Reading the interface between a nanobody and primosomal replication protein N

The binder covers a patch of primosomal replication protein N from Alcanivoracaceae where strands and their connecting loops lie beside a short helical stretch. This surface mixes nonpolar side chains, a few charges and accessible backbone. All structures and binding outcomes here are computed, and none has been checked by experiment.

The target sequence is: MSTQQNCCVLTGQIAEIEPVRYTPAGVPRLRVWLEHRSRQEEAGTPREVHARLAVILAGTLTDSASGLNVGDQVRVEGFISRAGLKGDAKDRLQLHAQSLSRLD

The starting binder, a nanobody (VHH), is: QVQLQESGGGLVQAGGSLRLSCAASGTDVSDGTMGWYRQAPGKERELVAGIDADGRTFYADSVKSRFTISRDNAKNTVYLQMNSLKPEDTAVYYCAAWIVRRRFGRYWGQGTQVTVSS

The two are predicted to dock like this:
Amino acid sequence: MSTQQNCCVLTGQIAEIEPVRYTPAGVPRLRVWLEHRSRQEEAGTPREVHARLAVILAGTLTDSASGLNVGDQVRVEGFISRAGLKGDAKDRLQLHAQSLSRLD
Amino acid sequence: QVQLQESGGGLVQAGGSLRLSCAASGTDVSDGTMGWYRQAPGKERELVAGIDADGRTFYADSVKSRFTISRDNAKNTVYLQMNSLKPEDTAVYYCAAWIVRRRFGRYWGQGTQVTVSS
């Protein structure tokens, strides 16, 4: 348990599915790219929002993602983390999925 | 359809060697992430060796330096060379793949028995 909150829910379309890779501990990881588009209200004004974000699936969630296609609409729940420890990766964010469900 | 077929299992004396083969059809082994898993009676299935699409490899600590995974793209086949075999290596060995071509998929072979006698 943490005293800080880190919950993210994002819906979007799968734009890209990368090959599975093994961590040094042998855990399978799958990186997919999610494209999100919506209209949001910001300071009382409507705004078009586009976002492209890497979504990381790991372990058994990678197994359950079998059948996923580019173009699928999905809802992802999880937490935000940086992409890596050094360089540009420490400033990039990615969404670590705790669940992923197909919409339709 | 993607299919994986294992071969090369059998009975071997401790200290001996075996080479397992996993022939793939319906995909190229170079497009996927491949792995060899084993399951002994009463135990959970475990990944023992893996090779990803970039050719990077993983080995479980229990088999490190004794087992070697390799890929022959011309034969569309993944191998597991098992040297210095021990009775605790006795298990059913499964070939498995993660394939990303049109859709993301997870595939398993039927398994091949390896038995190491003391």
């Amino acid at each position: 348990m943490s005293t800080q909150q880190n919950c993210c829910v994002l819906t979007g379309q799968i734009a890209e599915i990368e090959p599975v890779r093994y961590t040094p501990a042998g855990v399978p990881r799958l990186r997919v790219w999610l494209e999100h588009r919506s209209r949001q209200e910001e300071a009382g004004t409507p705004r078009e929002v586009h976002a492209r974000l890497a979504v990381i699936l790991a372990g058994t969630l990678t197994d359950s993602a079998s059948g996923l296609n580019v173009g699928d609409q999905v809802r992802v729940e999880g937490f935000i983390s940086r992409a890596g420890l050094k360089g540009d990766a420490k400033d990039r964010l990615q969404l670590h999925a705790q669940s992923l469900s197909r919409l339709d | 359809q993607v299919q994986l077929q294992e071969s090369g299992g059998g009975l071997v004396q401790a200290g001996g060697s075996l080479r397992l083969s996993c022939a793939a059809s319906g995909t190229d082994v170079s497009d996927g992430t491949m792995g060899w898993y084993r399951q002994a009676p009463g135990k959970e299935r475990e990944l023992v060796a893996g090779i990803d699409a970039d050719g990077r490899t993983f080995y479980a600590d229990s088999v490190k330096s004794r087992f070697t995974i390799s890929r022959d793209n011309a034969k569309n086949t993944v191998y597991l060379q098992m040297n210095s075999l021990k009775p605790e290596d006795t298990a059913v060995y499964y070939c498995a793949a993660w394939i990303v071509r049109r859709r993301f998929g997870r595939y398993w072979g039927q398994g091949t028995q390896v038995t190491v006698s003391s």

Residues are numbered sequentially along each chain, not by an antibody scheme. The binder's loops CDR1 and CDR2 face the target's strand and turn from P19 to G26, while CDR3 reaches across to target residues T62 through N69. Every mutation is in the binder, and each variant is built on and compared with the current lead, initially the starting design.

Variant 1. Would G50R help or hurt the interaction with the target? Prediction: it would hurt badly. Binder G50, in CDR2, only grazes target Y22, and with arginine there the model finds no convincing bound arrangement. Glycine has no side chain, so it may be leaving room that a long, charged residue would crowd. The starting design stays.

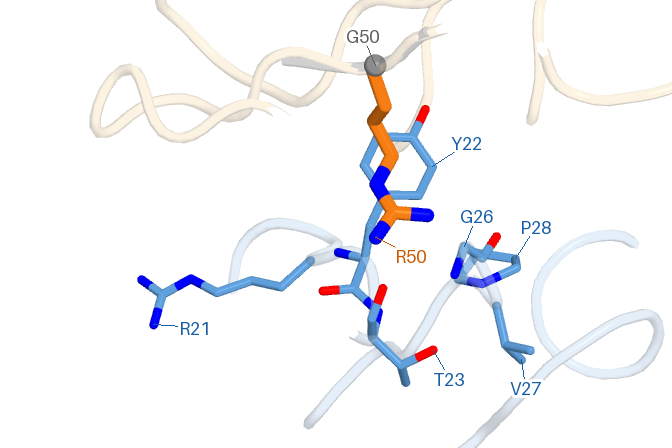
G50R near target R21, Y22, T23 and P28, with the variant overlaid on the earlier design's pose; close-ups show the old side chain in gray, the new one in orange and target residues in blue. Here and below, any dashes link polar atoms that lie close in one sampled model; the text counts only contacts that most of the models share.

Variant 2. If R102G were made, would binding to the target suffer? Prediction: no, binding would improve. In CDR3, R102 merely brushes target N69 and V70, and glycine keeps only a faint touch on N69. No new contact explains the gain. Perhaps the loop settles more easily without a large side chain that does little at the interface. R102G is carried into the current lead.

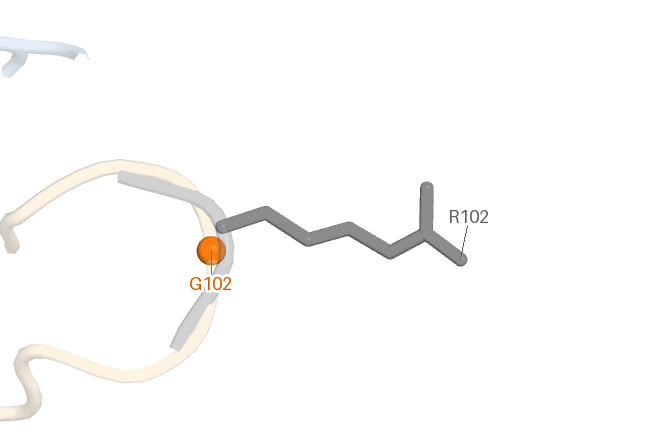
R102G, with no target residue close enough to be drawn.

Variant 3. Does T33L weaken the interaction between binder and target? Prediction: yes, severely. Binder T33, in CDR1, rests against target V20 and Y22 and hydrogen-bonds to the backbone of V20. The leucine variant yields no reliable complex. Leucine is bulkier and lacks threonine's hydroxyl, so it probably gives up the bond while fitting the space less well. T33 is retained.

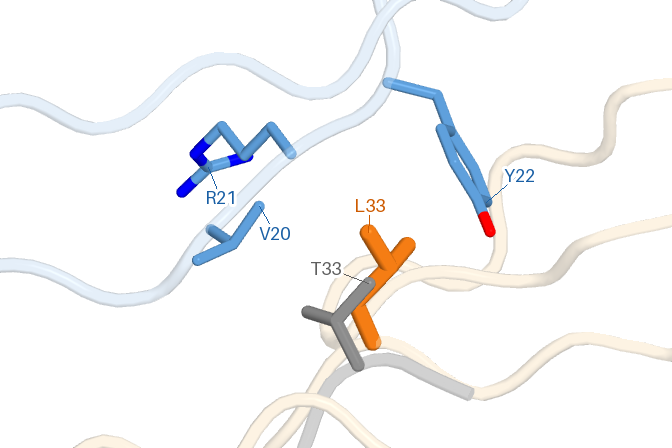
T33L beside target V20, R21 and Y22.

Variant 4. Would the W98I variant outcompete the current lead for the target? Prediction: no, it would plausibly lose by a wide margin. In the current lead, W98 of CDR3 lies against target V20, Y22, P28 and T62 and hydrogen-bonds to D63, linking the strands to the helix. With isoleucine, the binder cannot be placed with confidence. A short, branched side chain likely cannot span that surface, and it has no polar group to offer the aspartate. The mutation is dropped.

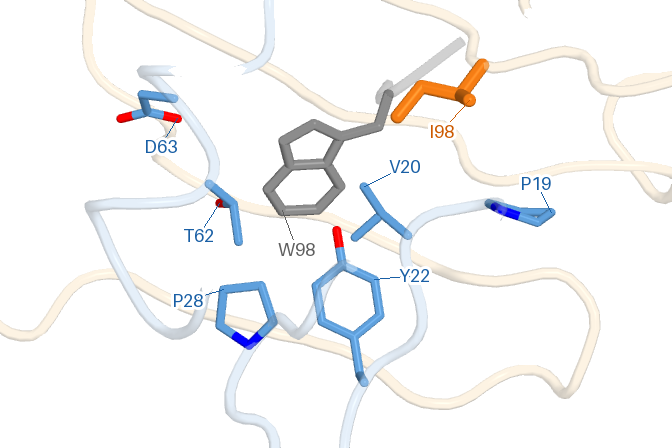
W98I among target V20, Y22, P28, T62 and D63.

Variant 5. If you tried F104L, what outcome for binding would you anticipate? Prediction: an improvement. Binder F104, in CDR3, nestles among target I17, V20, L30, A65, S66 and L68. Leucine keeps the packing against only A65 and S66, but preserves the backbone-to-backbone hydrogen bonds with target G67 and L68. Elsewhere, binder G102 gains a backbone pairing with target V70, while binder M34 loses its backbone hydrogen bond to target Y22 and binder R106 its salt bridge to target D63. The smaller nonpolar residue may let the loop lie better along the target's backbone, outweighing those losses. F104L joins R102G in the current lead.

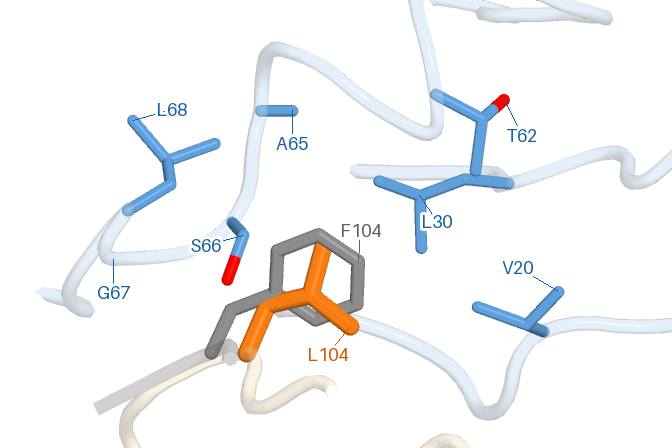
F104L with target V20, L30, A65, S66, G67 and L68.

Variant 6. How does L104N alter the way the binder recognises the target? Prediction: recognition worsens sharply. The leucine sits against target A65 and S66 while its backbone bonds to G67 and L68, whereas asparagine gives no trustworthy pose. The two residues are similar in size, which points to polarity as the problem: an amide is costly to take out of water and place in largely nonpolar surroundings. L104 stays.

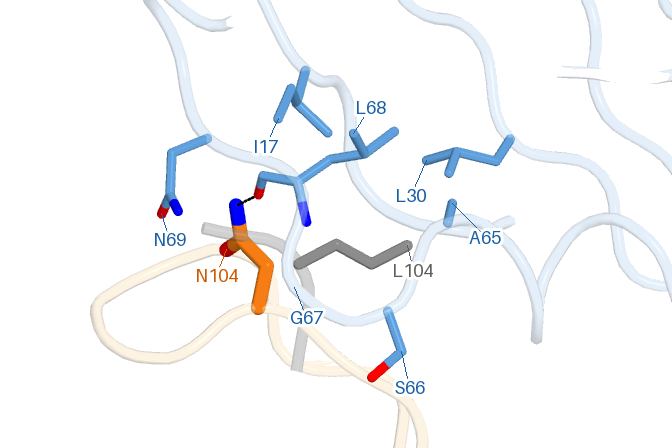
L104N near target I17, L30 and A65 through N69.

Variant 7. Would G35Q/L104H help or hurt binding? Prediction: the pair would hurt greatly. In CDR1, Q35 turns glycine's light touch on target Y22 into a hydrogen bond. H104, however, holds no lasting target contact, losing leucine's packing and its backbone bonds to target G67 and L68. The binder shifts, so that its D52 and R56 meet target Y22 while its framework residue L47 leaves Y22 and G26. A polar residue at 104 is a plausible cause, given variant 6, but the added bulk at 35 could also contribute. Neither mutation is kept.

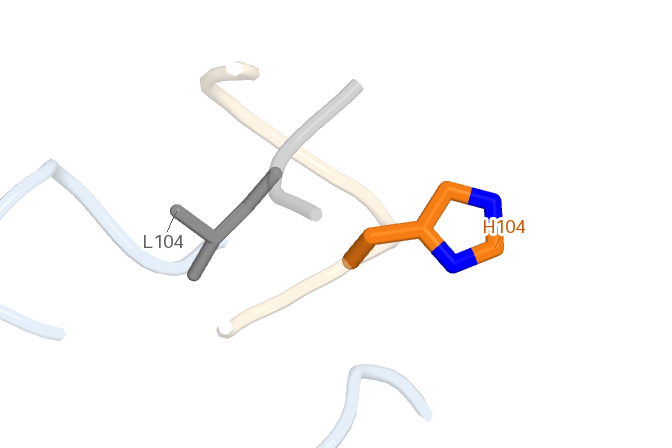
L104H, with the old binder overlaid on the new pose and no target residue near enough to be drawn.

Variant 8. If F58R/R103G were made, would binding suffer? Prediction: yes, it would. Binder F58, in CDR2, covers the target's turn at P24, A25 and G26. Arginine instead lies along target Y22, T23 and P24 and hydrogen-bonds to the backbone of the first two. In CDR3, R103 rests on target G67 and N69, while glycine only skims I17, L68 and N69. The new hydrogen bonds may not repay the packing given up, although this pair cannot tell us which mutation is responsible. The current lead stands.

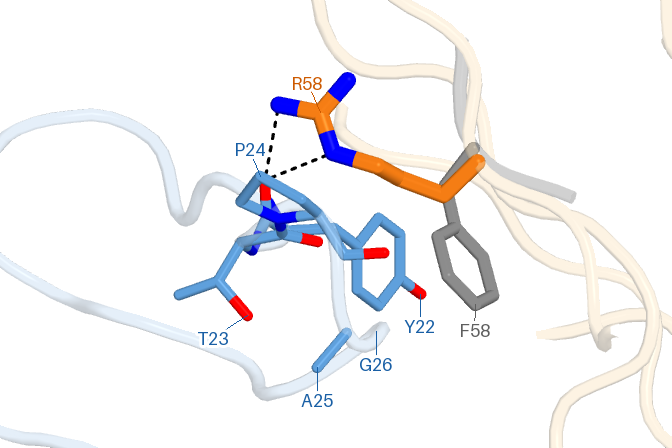
F58R against target Y22 through G26.

Variant 9. Does T33P weaken the interaction? Prediction: yes, by a large amount. Proline still sits against target V20 and Y22, but the hydrogen bond to the V20 backbone disappears. Binder D52 picks up a bond to the backbone of target Y22, apparently without compensating. Both leucine and proline lack a hydroxyl, which suggests that packing alone is insufficient here, and proline may also strain CDR1. Threonine remains.

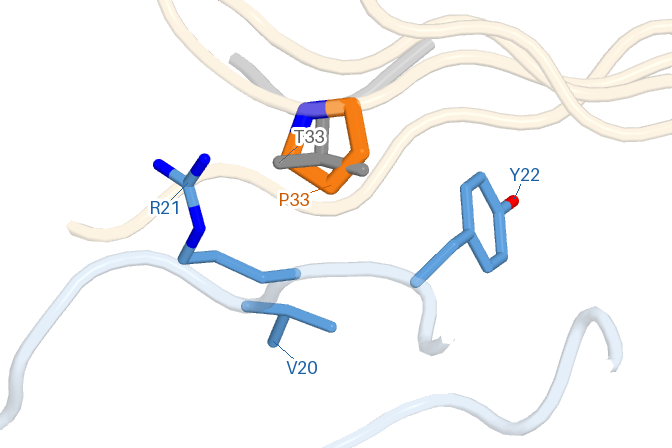
T33P next to target V20, R21 and Y22.

Variant 10. Would the G102D variant outcompete the current lead? Prediction: no, it would plausibly fall far behind. Aspartate keeps the backbone pairing with target V70. Binder M34 and R106 even regain their bonds to target Y22 and D63, and binder R56 moves away from the like charge of target R21. These contacts do not explain the decline. Since glycine outperforms both arginine and aspartate, the loop may need its flexibility or small size. G102 is kept.

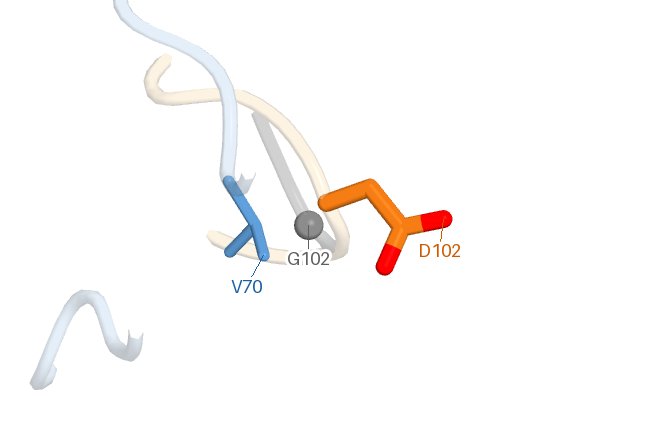
G102D beside target V70.

Variant 11. What would you anticipate for binding if you tried R103N? Prediction: a decline. Binder R103 lies across target G67 and N69, but asparagine keeps only the N69 contact. The return of the backbone bond from binder M34 to target Y22 does not rescue the variant. Asparagine may simply be too short to cover this loop, and it is not carried forward.

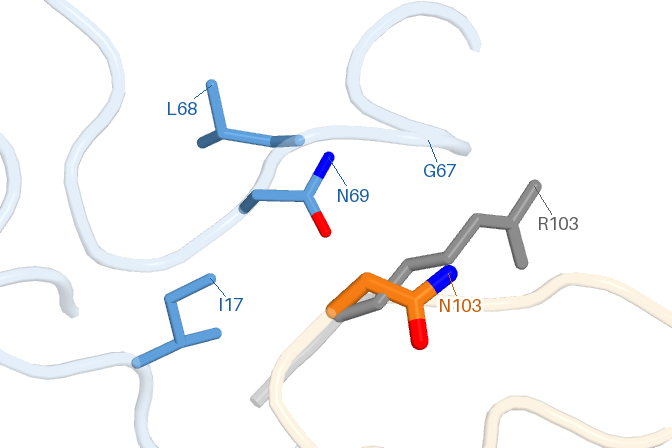
R103N near target I17, G67, L68 and N69.

Variant 12. How does R103Q alter recognition of the target? Prediction: recognition is about the same. Glutamine preserves arginine's packing against target G67 and N69, and adds hydrogen bonds to N69 and the G67 backbone. It is one carbon longer than asparagine and uncharged, so reach seems to matter more here than positive charge. The extra bonds bring no clear gain, and the current lead keeps R103.

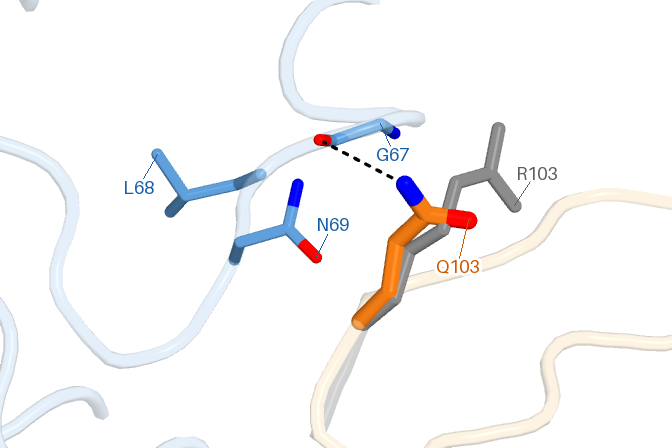
R103Q with target G67, L68 and N69.

Variant 13. Would I51M/G102D help or hurt the interaction? Prediction: it would hurt. At binder position 51 in CDR2, methionine barely reaches target Y22, just as isoleucine does. D102 maintains the backbone pairing with target V70, and binder M34 recovers its bond to target Y22. Variant 10 makes G102D the likely cause. The decline is milder this time, but the contacts do not show why I51M would soften it. Both mutations are set aside.

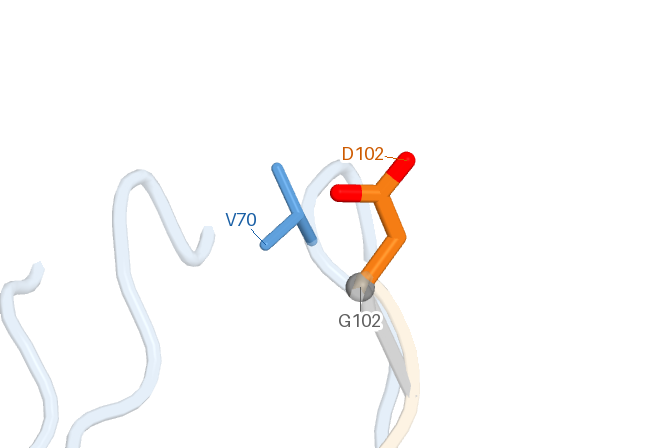
G102D, one of the variant's two mutations, next to target V70.

Variant 14. If W98Y/G105D were made, would binding suffer? Prediction: no, it would improve. Y98 covers the same target residues as tryptophan, V20, P28, T62 and D63, and makes a hydrogen bond to D63 that W98 lacks in the current lead. Also in CDR3, D105 lightly touches target S66 and G67, where glycine grazes only S66. Binder M34 regains its bond to target Y22, and binder R106 its salt bridge to target D63. An aromatic ring tipped with a hydroxyl seems well suited to a nonpolar patch edged by aspartate, but neither mutation is tested alone, so the credit belongs to the pair. Both enter the current lead.

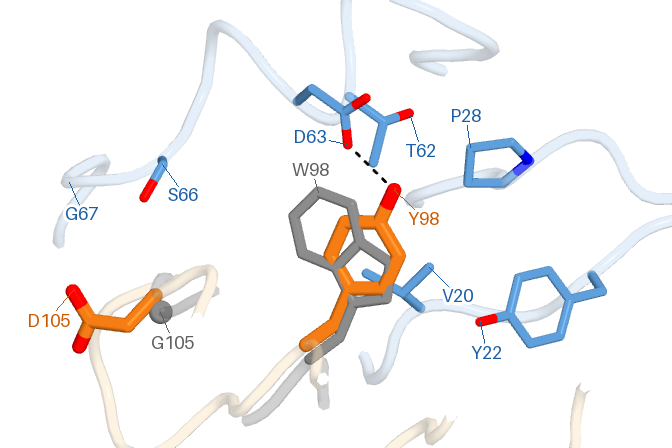
W98Y/G105D with target V20, Y22, P28, T62, D63, S66 and G67.

Variant 15. Does M34L weaken the interaction? Prediction: no, it is essentially unaffected. This CDR1 residue hydrogen-bonds to target Y22 through its own backbone, and leucine does so just as methionine does. That probably explains why exchanging similar nonpolar side chains matters little. M34 stays.

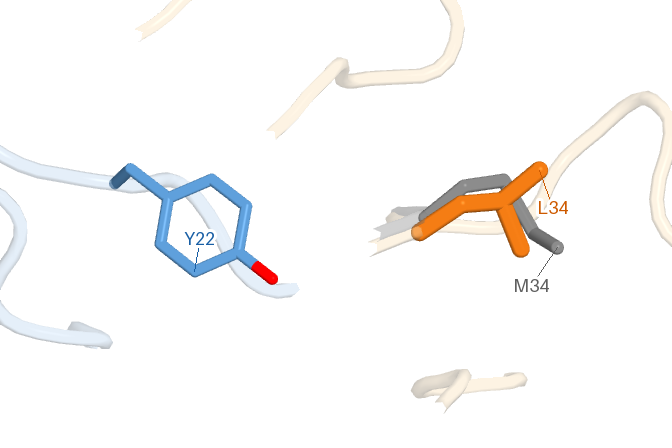
M34L beside target Y22.

Variant 16. Would the R106L variant outcompete the current lead? Prediction: no, it would plausibly lose heavily. Binder R106, in CDR3, forms a salt bridge with target D63 and a hydrogen bond from its backbone to target S66. Leucine makes no persistent target contact, and the binder adopts a different pose. The arginine's charge and reach probably help hold CDR3 against the helix. It is retained.

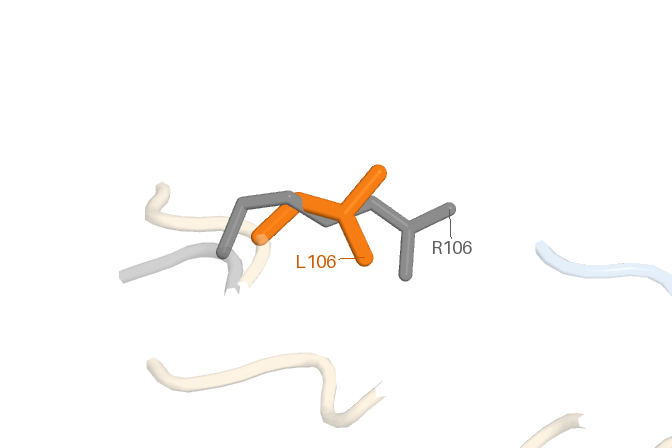
R106L, with the old binder overlaid on the new pose and no target residue within drawing range.

Variant 17. If you tried R106Y, what outcome would you anticipate? Prediction: a steep decline. In place of arginine's bonds to target D63 and S66, tyrosine leaves the model without a credible complex. It is large and can donate a hydrogen bond, but like leucine it has no positive charge, which supports the idea that charge pairing matters here. The current lead is unchanged.

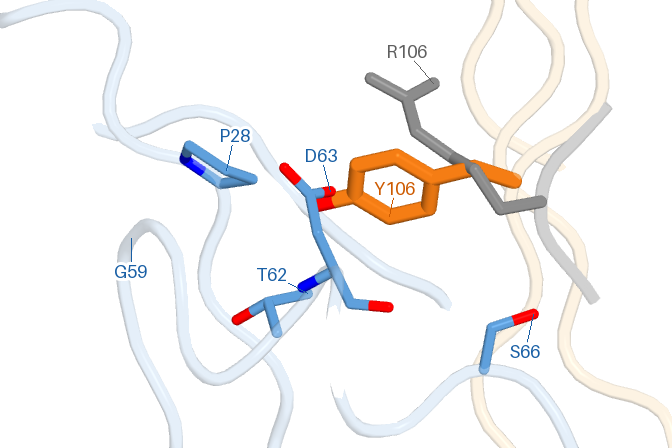
R106Y near target P28, T62, D63 and S66, with the variant overlaid on the earlier design's pose.

The best design overall is variant 14, which carries W98Y/R102G/F104L/G105D. It is predicted to bind far better than the starting design, and its interface is modelled with confidence.

Its sequence is: QVQLQESGGGLVQAGGSLRLSCAASGTDVSDGTMGWYRQAPGKERELVAGIDADGRTFYADSVKSRFTISRDNAKNTVYLQMNSLKPEDTAVYYCAAYIVRGRLDRYWGQGTQVTVSS

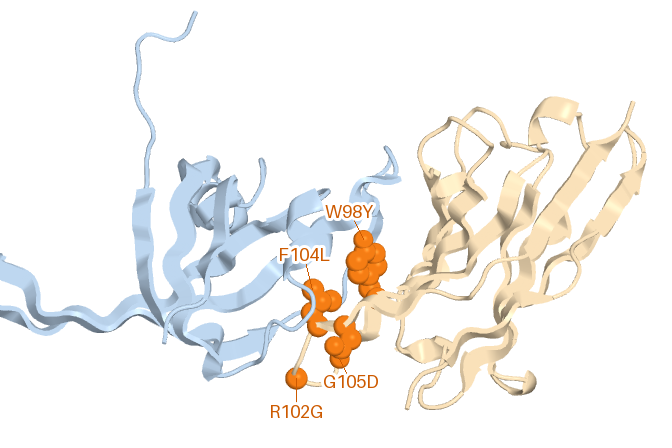
The whole final complex, with the target in pale blue, the binder in pale orange and the side chains that differ from the start as orange spheres.

What does this target want from a binder? Along the target's V20 to Y22 strand, the predictions favor a small hydroxyl-bearing residue at binder position 33 and room left by glycine at 50. Binder L47 and F58 cover target Y22 and the neighboring turn, and binder D52 and D54 pair with target R21 in the final model, though none of these four is tested alone. At the helix, the predictions favor an aromatic hydrogen-bond donor at binder position 98 and arginine at 106, both engaging target D63.

Along the target's G67 to V70 loop, they favor close backbone pairing, with glycine at binder position 102, a long polar side chain such as arginine or glutamine at 103, and nonpolar leucine at 104. They argue against losing the hydroxyl at 33, the ring at 98 or the charge at 106, and against arginine at 50, a charged side chain at 102, a short one at 103 or a polar one at 104. Extra contacts alone do not ensure better predicted binding.